# Designing a minibinder for azurin

The target is azurin: MKNKTLWATLALIAGGACAQGASAKTCAVEVSSTDAMRFDKTELKVDASCTEVKLTLVHAGKLPVNIMGHNVVVAKTADVAEVTSAGIKAGAASDYVAADDKAVIAHTKLIGGGQSTTLTFSTKGLTKGGDYSFFCSFPGHSSLMKGKFVFG

The starting binder is: DEERRELRRELYRRFAESARRDYEALRRRYPDADDPELRELRRAARLTVRALFPDDPEILAEFERRLQ

A model of the two together, with the target as the first chain:
Amino acid sequence: MKNKTLWATLALIAGGACAQGASAKTCAVEVSSTDAMRFDKTELKVDASCTEVKLTLVHAGKLPVNIMGHNVVVAKTADVAEVTSAGIKAGAASDYVAADDKAVIAHTKLIGGGQSTTLTFSTKGLTKGGDYSFFCSFPGHSSLMKGKFVFG
Amino acid sequence: DEERRELRRELYRRFAESARRDYEALRRRYPDADDPELRELRRAARLTVRALFPDDPEILAEFERRLQ
């Protein structure tokens, strides 16, 4: 019965079609931060065609992480206060981000002066034109270290 | 020198304003001053001020009054 050879083609064709239909597009953004509690940008823009974001945070200052630590946290703008409060309670050992906080879309490590860190995250949870923010969750920073994260 | 002292005063003003705004936002969510979130913000921010201004107890006292 040579008709059983038809069974070998169906699985490969289905798998091949799925692979052919998916294409990753990684889009890079960078933001710098200082010992004066400043980001160098008020907006991080990621095109809605991107499937992945590579976000680089630079700390251009000199002060150590326990005094002037910076991270970038991405969340819906409405969730910033809740994410900040949960992060403060979680403390420095958790980079001031609560590990189980589902309102956190993405976050970098907390870094000190002279350091850089890179975060890569999927855009699958983002809505084109959604109201998102990026901010620093280090205690006392989020009110002035905040900007728009634009997915569109 | 005078330039260095002015940069430090500007840093204090920026930090104190940002911390005050964060504290006020937390106070709306946690009206009890002894709530852990408020206590942790005050504790961490105090450490920052003490480290940035180690020889100025008056600046620390002023800062703590801002977070009442």
């Amino acid at each position: 019965m040579k008709n059983k050879t038809l069974w070998a083609t169906l699985a490969l064709i289905a798998g091949g079609a799925c692979a052919q239909g998916a294409s990753a597009k990684t889009c890079a953004v960078e933001v710098s931060s200082t010992d004066a509690m400043r980001f160098d940008k008020t907006e991080l823009k990621v095109d809605a065609s991107c499937t992945e974001v590579k976000l680089t945070l630079v700390h251009a200052g000199k002060l150590p992480v326990n005094i002037m630590g910076h991270n970038v946290v991405v969340a819906k703008t409405a969730d910033v206060a809740e994410v900040t409060s949960a992060g403060i309670k979680a403390g420095a050992a958790s980079d001031y981000v609560a590990a189980d906080d589902k309102a956190v879309i993405a976050h970098t490590k907390l870094i000190g002066g002279g350091q850089s860190t890179t975060l890569t995250f999927s855009t699958k949870g983002l809505t084109k034109g959604g109201d998102y923010s990026f901010f620093c969750s280090f205690p006392g920073h989020s009110s002035l270290m905040k900007g728009k994260f634009v997915f569109g | 020198d005078e330039e260095r002292r002015e940069l430090r005063r500007e840093l204090y003003r920026r930090f104190a304003e940002s911390a005050r705004r964060d504290y006020e936002a937390l106070r709306r969510r946690y009206p009890d001053a002894d709530d852990p979130e408020l206590r942790e913000l005050r504790r961490a921010a105090r450490l920052t001020v003490r480290a940035l201004f180690p020889d100025d107890p008056e600046i620390l006292a002023e800062f703590e009054r801002r977070l009442q």

All structures and binding effects here are computed rather than measured, and may be mistaken.

## Design 1

Q: What happens when we mutate the binder's aspartate 22 to threonine and leucine 52 to valine?

A: Binding is predicted to be far weaker. Asp22, on helix 1, hydrogen-bonds to the target's loop from Gly140 to Ser143, while Leu52, on helix 2, only grazes target Leu63. The variant cannot be reliably positioned. Losing the carboxylate is a plausible cause, though the mutations are not separated. The starting binder remains our baseline.

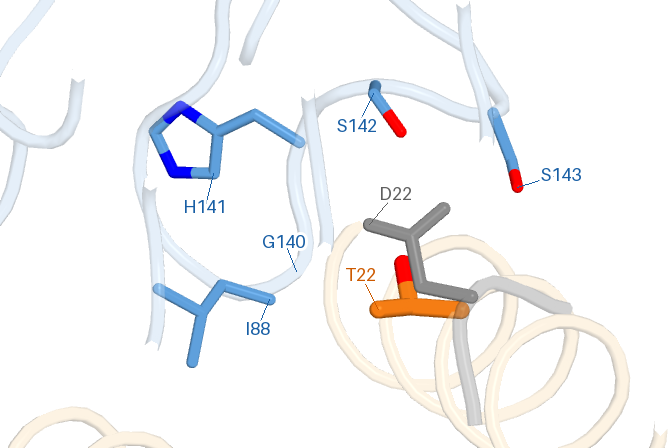
Aspartate 22 to threonine overlaid on the earlier pose, with the old side chain gray, the new one orange, and target Ile88 and Gly140 to Ser143 blue. Each close-up shows one of several predicted models, with close polar atoms joined by dashes; the text goes by what most predictions agree on, which may be fewer bonds.

## Design 2

Q: How does alanine 51 to glycine, on helix 2, fare?

A: It is superior by the score and becomes the baseline. Ala51 rests against target Ile67, which glycine hardly reaches, and binder Tyr30 also stops packing against target Ser85. These losses do not explain the gain.

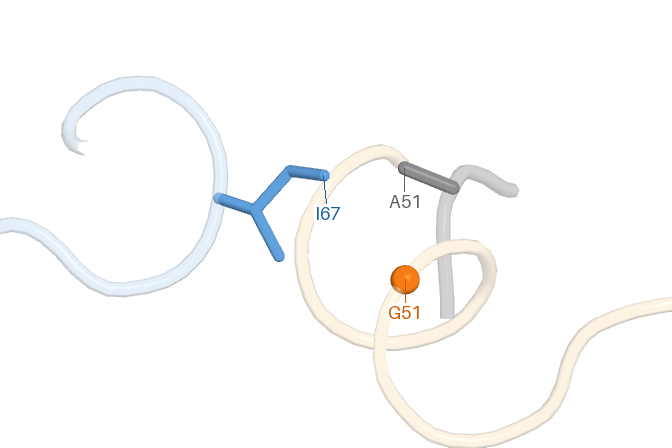
Alanine 51 to glycine, beside target Ile67.

## Design 3

Q: What about glutamate 37 to tyrosine with glycine 51 to serine, both on helix 2?

A: The pair is predicted to impair binding greatly, and is dropped. Tyr37 keeps glutamate's packing against target Lys89 and adds a hydrogen bond, while Ser51 restores contact with target Ile67. Elsewhere, binder Tyr30 loses its hydrogen bond to target Ser85, and binder Glu40 leaves target Tyr96. The larger side chains may shift how the binder sits.

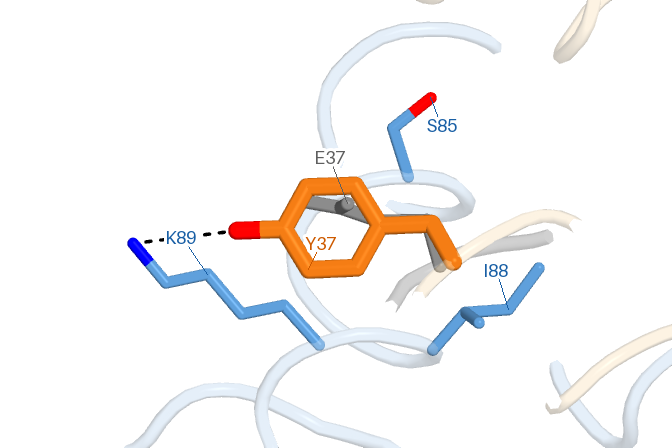
Glutamate 37 to tyrosine, with target Ser85, Ile88 and Lys89.

## Design 4

Q: Suppose we change arginine 29 to phenylalanine and proline 36 to glutamate?

A: This design is predicted to bind more tightly, and both mutations enter the baseline. On helix 1, Arg29 touches only target Ala81, whereas Phe29 covers Ala81, Glu82 and Ser85 along a target helix. Position 36, on helix 2, makes no lasting contact either way. Binder Leu11, Ser18 and Asp22 gain packing, while Arg14 and Ala19 lose hydrogen bonds to the target backbone. The flat ring may suit this surface, but removing a proline could also help the binder's helix.

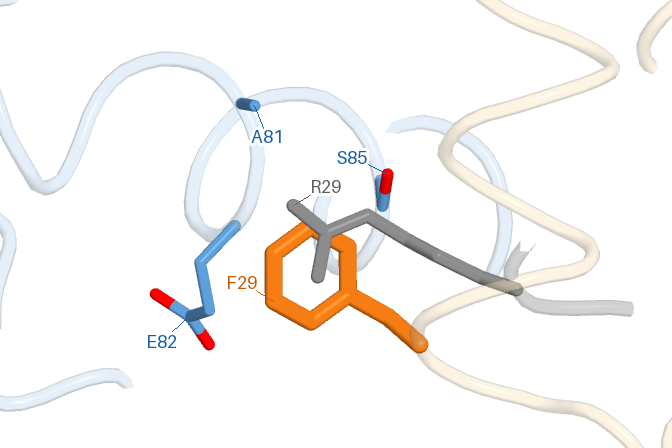
Arginine 29 to phenylalanine, with target Ala81, Glu82 and Ser85.

## Design 5

Q: What follows from alanine 19 to histidine plus phenylalanine 29 to tyrosine?

A: The result is far inferior by the score, so the baseline stands. Ala19, on helix 1, just brushes target Gly140, and Phe29 lies along the target helix. No dependable binding arrangement emerges for the variant. Histidine might crowd the loop, or tyrosine's hydroxyl might fit poorly; we cannot tell which.

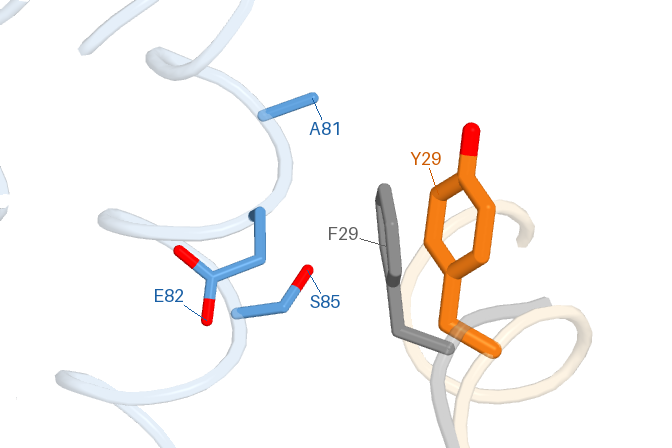
Phenylalanine 29 to tyrosine overlaid on the earlier pose, near target Ala81, Glu82 and Ser85.

## Design 6

Q: And arginine 14 to tyrosine with aspartate 22 to asparagine?

A: Predicted binding is much weaker, and neither is kept. Arg14, on helix 1, touches target Leu144 and sits near the likewise positive target Arg38. Asp22 contacts target Ile88 and hydrogen-bonds to Gly140 and Ser142. The variant's placement is too uncertain to give new contacts. Asparagine keeps aspartate's shape without its charge, so that charge may matter, although Tyr14 could also be responsible.

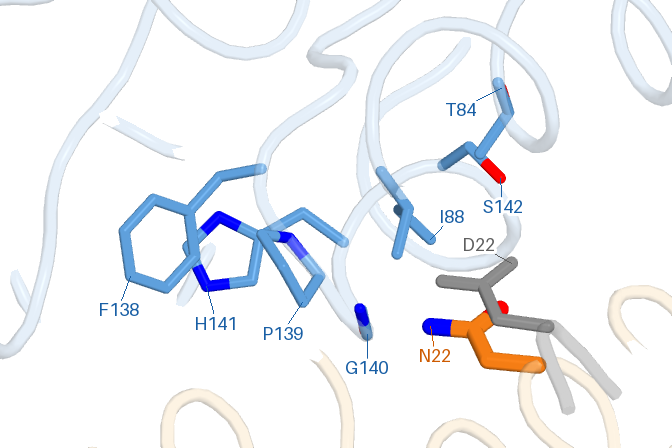
Aspartate 22 to asparagine overlaid on the earlier pose, near target Ile88, Gly140 and Ser142.

## Design 7

Q: What do leucine 11 to tryptophan and alanine 25 to leucine do on helix 1?

A: They are predicted to impair binding severely and are discarded. Trp11 meets target Ala36 and Met37, as leucine does. Ala25 skims target Ser85, while Leu25 reaches Ala81. Binder Glu37 gains packing with target Lys89, but binder Arg14 and Leu26 lose it with target Leu144 and Ser85, respectively. Added bulk may displace the helix.

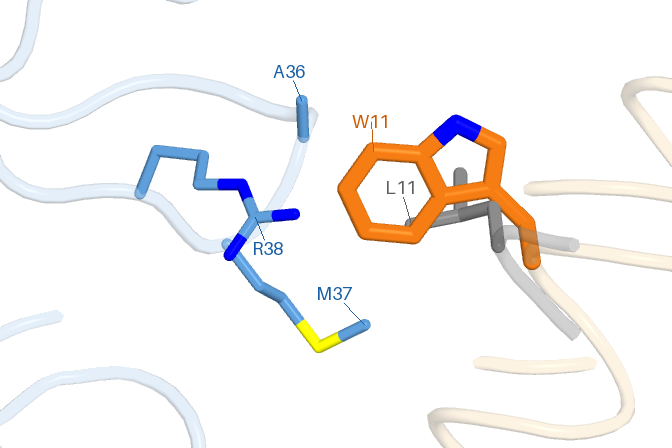
Leucine 11 to tryptophan, with target Ala36, Met37 and Arg38.

## Design 8

Q: Where does alanine 44 to methionine, on helix 2, take us?

A: To a design far inferior by the score, so alanine stays. Ala44 sits against target Pro139, and methionine extends to Asn66 and Phe138 as well. The extra contacts do not account for the loss; perhaps the long side chain fits only with strain.

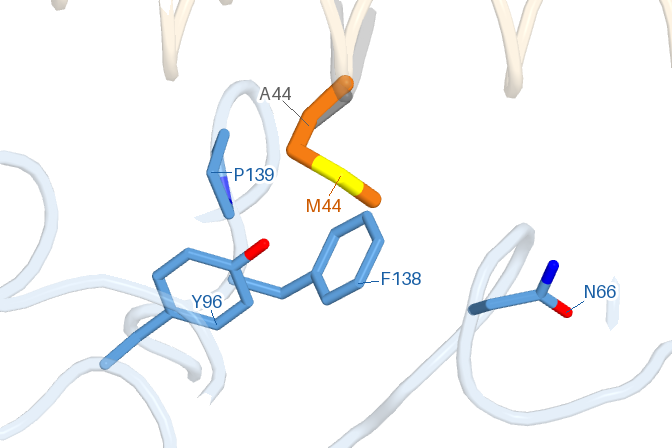
Alanine 44 to methionine, among target Asn66, Tyr96, Phe138 and Pro139.

## Design 9

Q: What would you expect from arginine 14 to alanine?

A: Predicted binding is about the same, and the baseline keeps arginine. Alanine removes the positive charge near target Arg38 and still touches Leu144, while binder Leu52 gains packing with target Leu63. Arginine's long side chain therefore seems to offer little net benefit or cost.

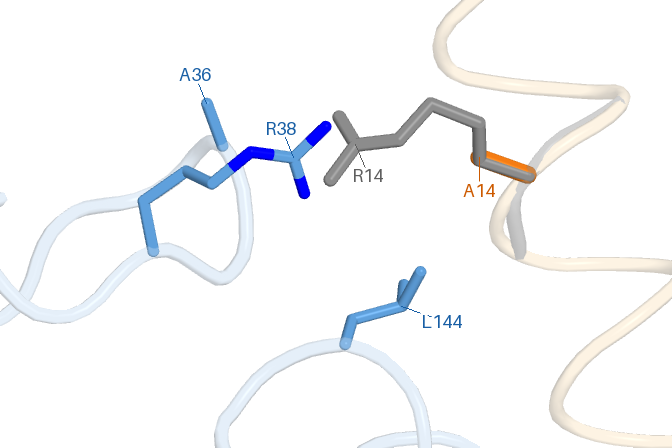
Arginine 14 to alanine, with target Ala36, Arg38 and Leu144.

## Design 10

Q: How about leucine 26 to phenylalanine and tyrosine 30 to phenylalanine?

A: The design is roughly level by the score and is not adopted. On helix 1, Phe26 keeps leucine's contact with target Ser85, adds a backbone hydrogen bond to it, and reaches Ile88 and Lys89. In the binder's loop, Phe30 covers target Ser85, Ala86 and Lys89 just as tyrosine does, suggesting that the ring matters more than the hydroxyl.

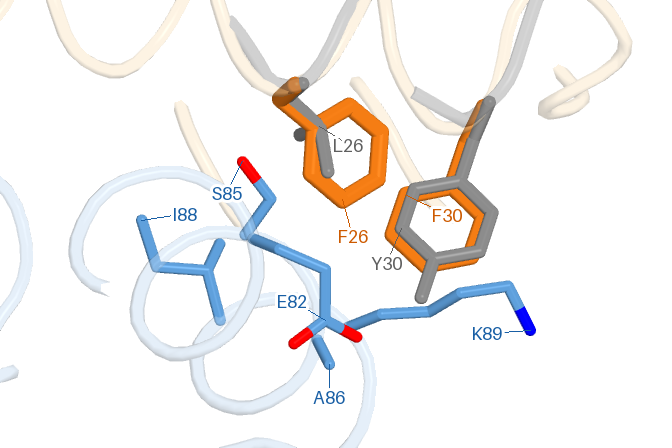
Leucine 26 and tyrosine 30 each to phenylalanine, with target Ser85, Ala86, Ile88 and Lys89.

## Design 11

Q: What is the effect of leucine 11 to tyrosine alone?

A: The binder is predicted to bind far more weakly, so leucine remains. Tyrosine retains the packing against target Ala36 and Met37 and adds hydrogen bonds to their backbone, which leaves the loss unexplained by contacts. Together with the tryptophan design, this suggests that large aromatic rings suit the site poorly.

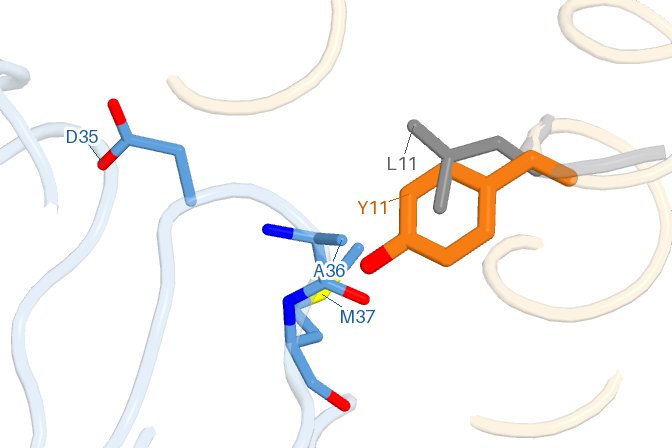
Leucine 11 to tyrosine, with target Asp35, Ala36 and Met37.

## Design 12

Q: What if arginine 14 to tyrosine accompanies alanine 19 to lysine?

A: This is greatly inferior by the score and is set aside. The binder docks differently: Tyr14 meets target Leu63, Pro64 and Ile67 instead of Leu144, and Lys19 has no stable partner, where alanine brushes target Gly140. Either mutation could be disturbing the original fit.

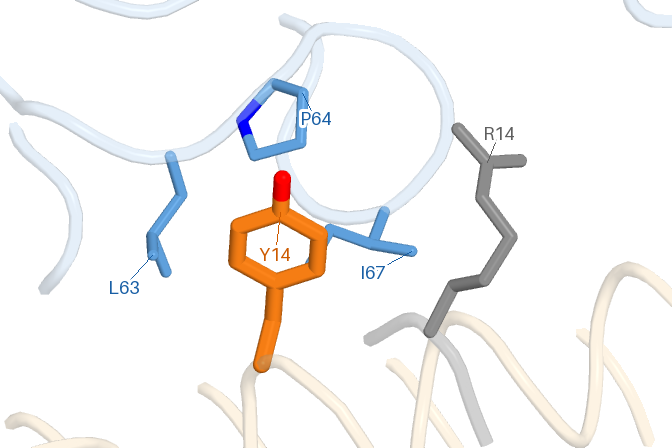
Arginine 14 to tyrosine with the old binder overlaid on the new pose, near target Leu63, Pro64 and Ile67.

## Design 13

Q: How does alanine 19 to valine compare?

A: It is predicted to improve binding and joins the baseline. Like alanine, valine only grazes target Gly140. Elsewhere, binder Leu26 gains contact with target Ile88, and binder Asp22 loses its hydrogen bond to target Ser142. A compact nonpolar group may subtly reseat the helix, but the local contacts offer no clear explanation.

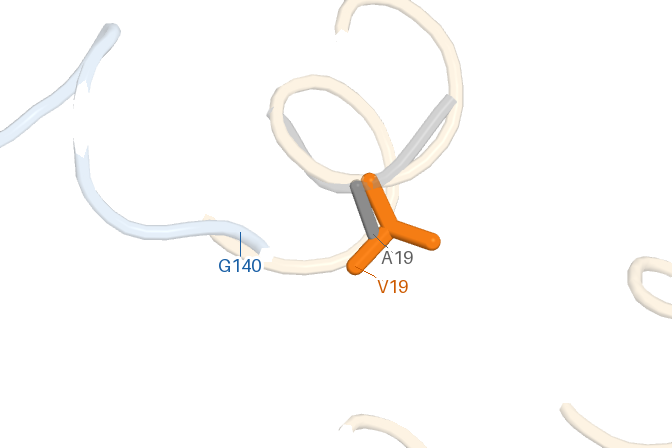
Alanine 19 to valine, beside target Gly140.

## Design 14

Q: What comes of leucine 7 to alanine, on helix 1?

A: Predicted binding hardly changes, and the baseline holds. Neither residue keeps contact with the target, so this position probably contributes little to the interface.

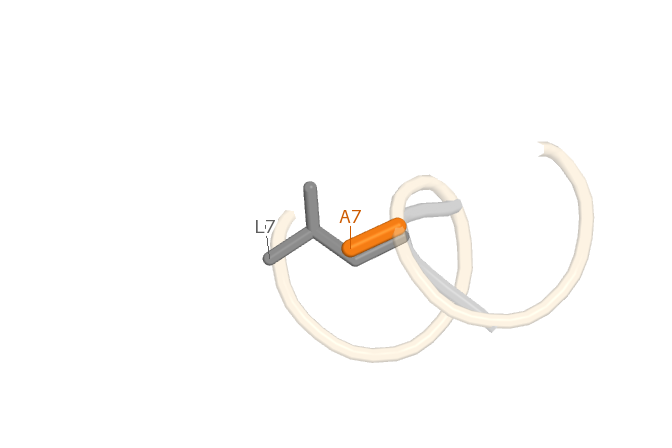
Leucine 7 to alanine, with no target residue close enough to draw.

## Design 15

Q: And alanine 25 to glycine together with glutamate 37 to leucine?

A: The pair is about even by the score and is not carried forward. Gly25 replaces a faint touch on target Ser85 with a backbone hydrogen bond. Leu37 gives up the salt bridge to target Lys89 but packs against both Ile88 and Lys89. Binder Glu40 and Leu41 lose their contacts with target Tyr96 and Pro139, respectively. Gains and losses may cancel.

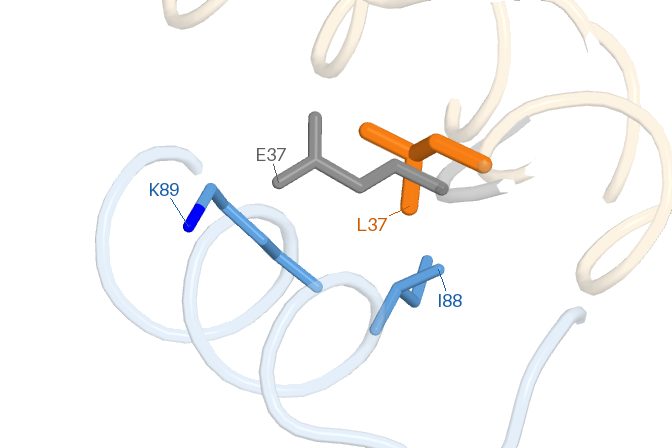
Glutamate 37 to leucine, with target Ile88 and Lys89.

## Design 16

Q: What does glutamate 6 to arginine, a charge reversal, do?

A: It leaves predicted binding essentially unchanged, so glutamate stays. Neither side chain at this helix 1 position engages the target steadily, which probably explains the indifference to charge.

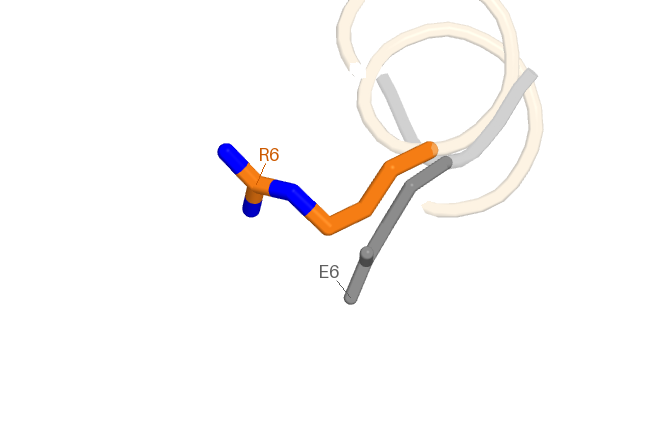
Glutamate 6 to arginine, with no target residue near enough to show.

## Design 17

Q: How do arginine 14 to lysine and threonine 48 to tyrosine fare?

A: They are predicted to impair binding sharply, and both are dropped. Lys14 behaves like arginine, touching target Leu144 near Arg38. On helix 2, Thr48 hydrogen-bonds to the backbone of target Ile67, whereas Tyr48 scarcely meets that residue. Binder Leu26 also loses target Ile88. Tyrosine is the likelier cause, since its hydroxyl sits much farther out, but it is not tested alone.

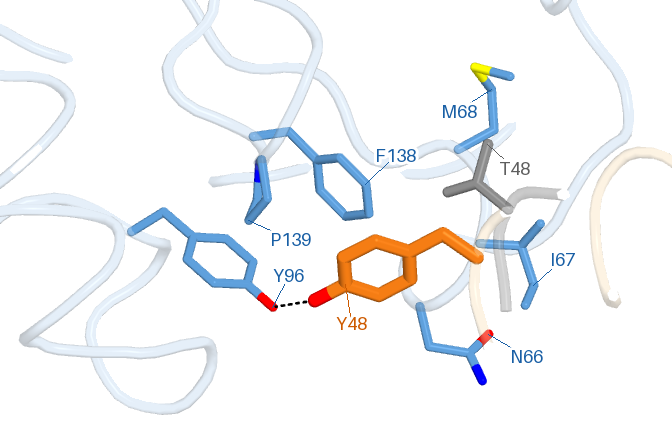
Threonine 48 to tyrosine, near target Asn66, Ile67, Met68 and Pro139.

## Design 18

Q: What does glutamate 37 to leucine do by itself?

A: It is comparable by the score, and the baseline is unchanged. Leucine again trades the salt bridge with target Lys89 for added packing against Ile88, while still touching Lys89. Nonpolar contact apparently can stand in for the charge pair.

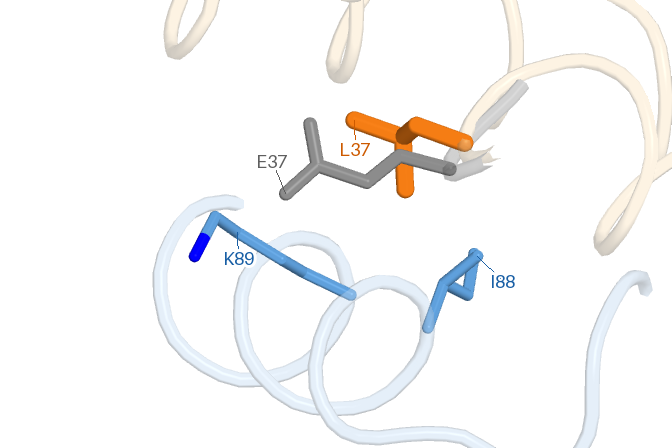
Glutamate 37 to leucine as a single mutation, beside target Ile88 and Lys89.

## What azurin wants from a binder

The best design is Design 13, far superior to the start by the score. It carries alanine 19 to valine, arginine 29 to phenylalanine, proline 36 to glutamate and alanine 51 to glycine.

Its sequence is: DEERRELRRELYRRFAESVRRDYEALRRFYPDADDEELRELRRAARLTVRGLFPDDPEILAEFERRLQ

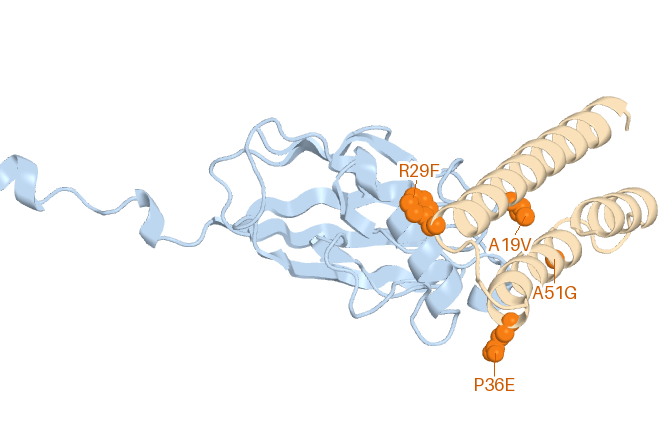
The final complex, with the target pale blue, the binder pale orange, and side chains that differ from the start as orange spheres.

The predictions favor two helices gathered around the target's Pro139 to Leu144 loop. Binder Ser18 and Asp22 hydrogen-bond to the backbone of target Gly140, surrounded by nonpolar packing from binder Phe15, Leu41 and Ala44. Binder Leu26 and the rings of Phe29 and Tyr30 cover the target helix from Ala81 to Lys89. Binder Leu11 meets target Ala36 and Met37, while binder Thr48 offers a short polar side chain to the backbone of target Ile67.

On the binder, they favor leucine over a large aromatic at 11, compact valine at 19, alanine at 44 and glycine at 51. Keeping Asp22 and Thr48, and avoiding histidine or lysine at 19, also looks prudent, though that evidence comes from paired mutations. Position 37 accepts glutamate or leucine, 7 and 14 accept alanine, and 6 accepts either charge. Above all, the predictions discourage adding bulk just to gain contacts: Tyr11 and Met44 both add interactions, yet each is predicted to bind far more weakly.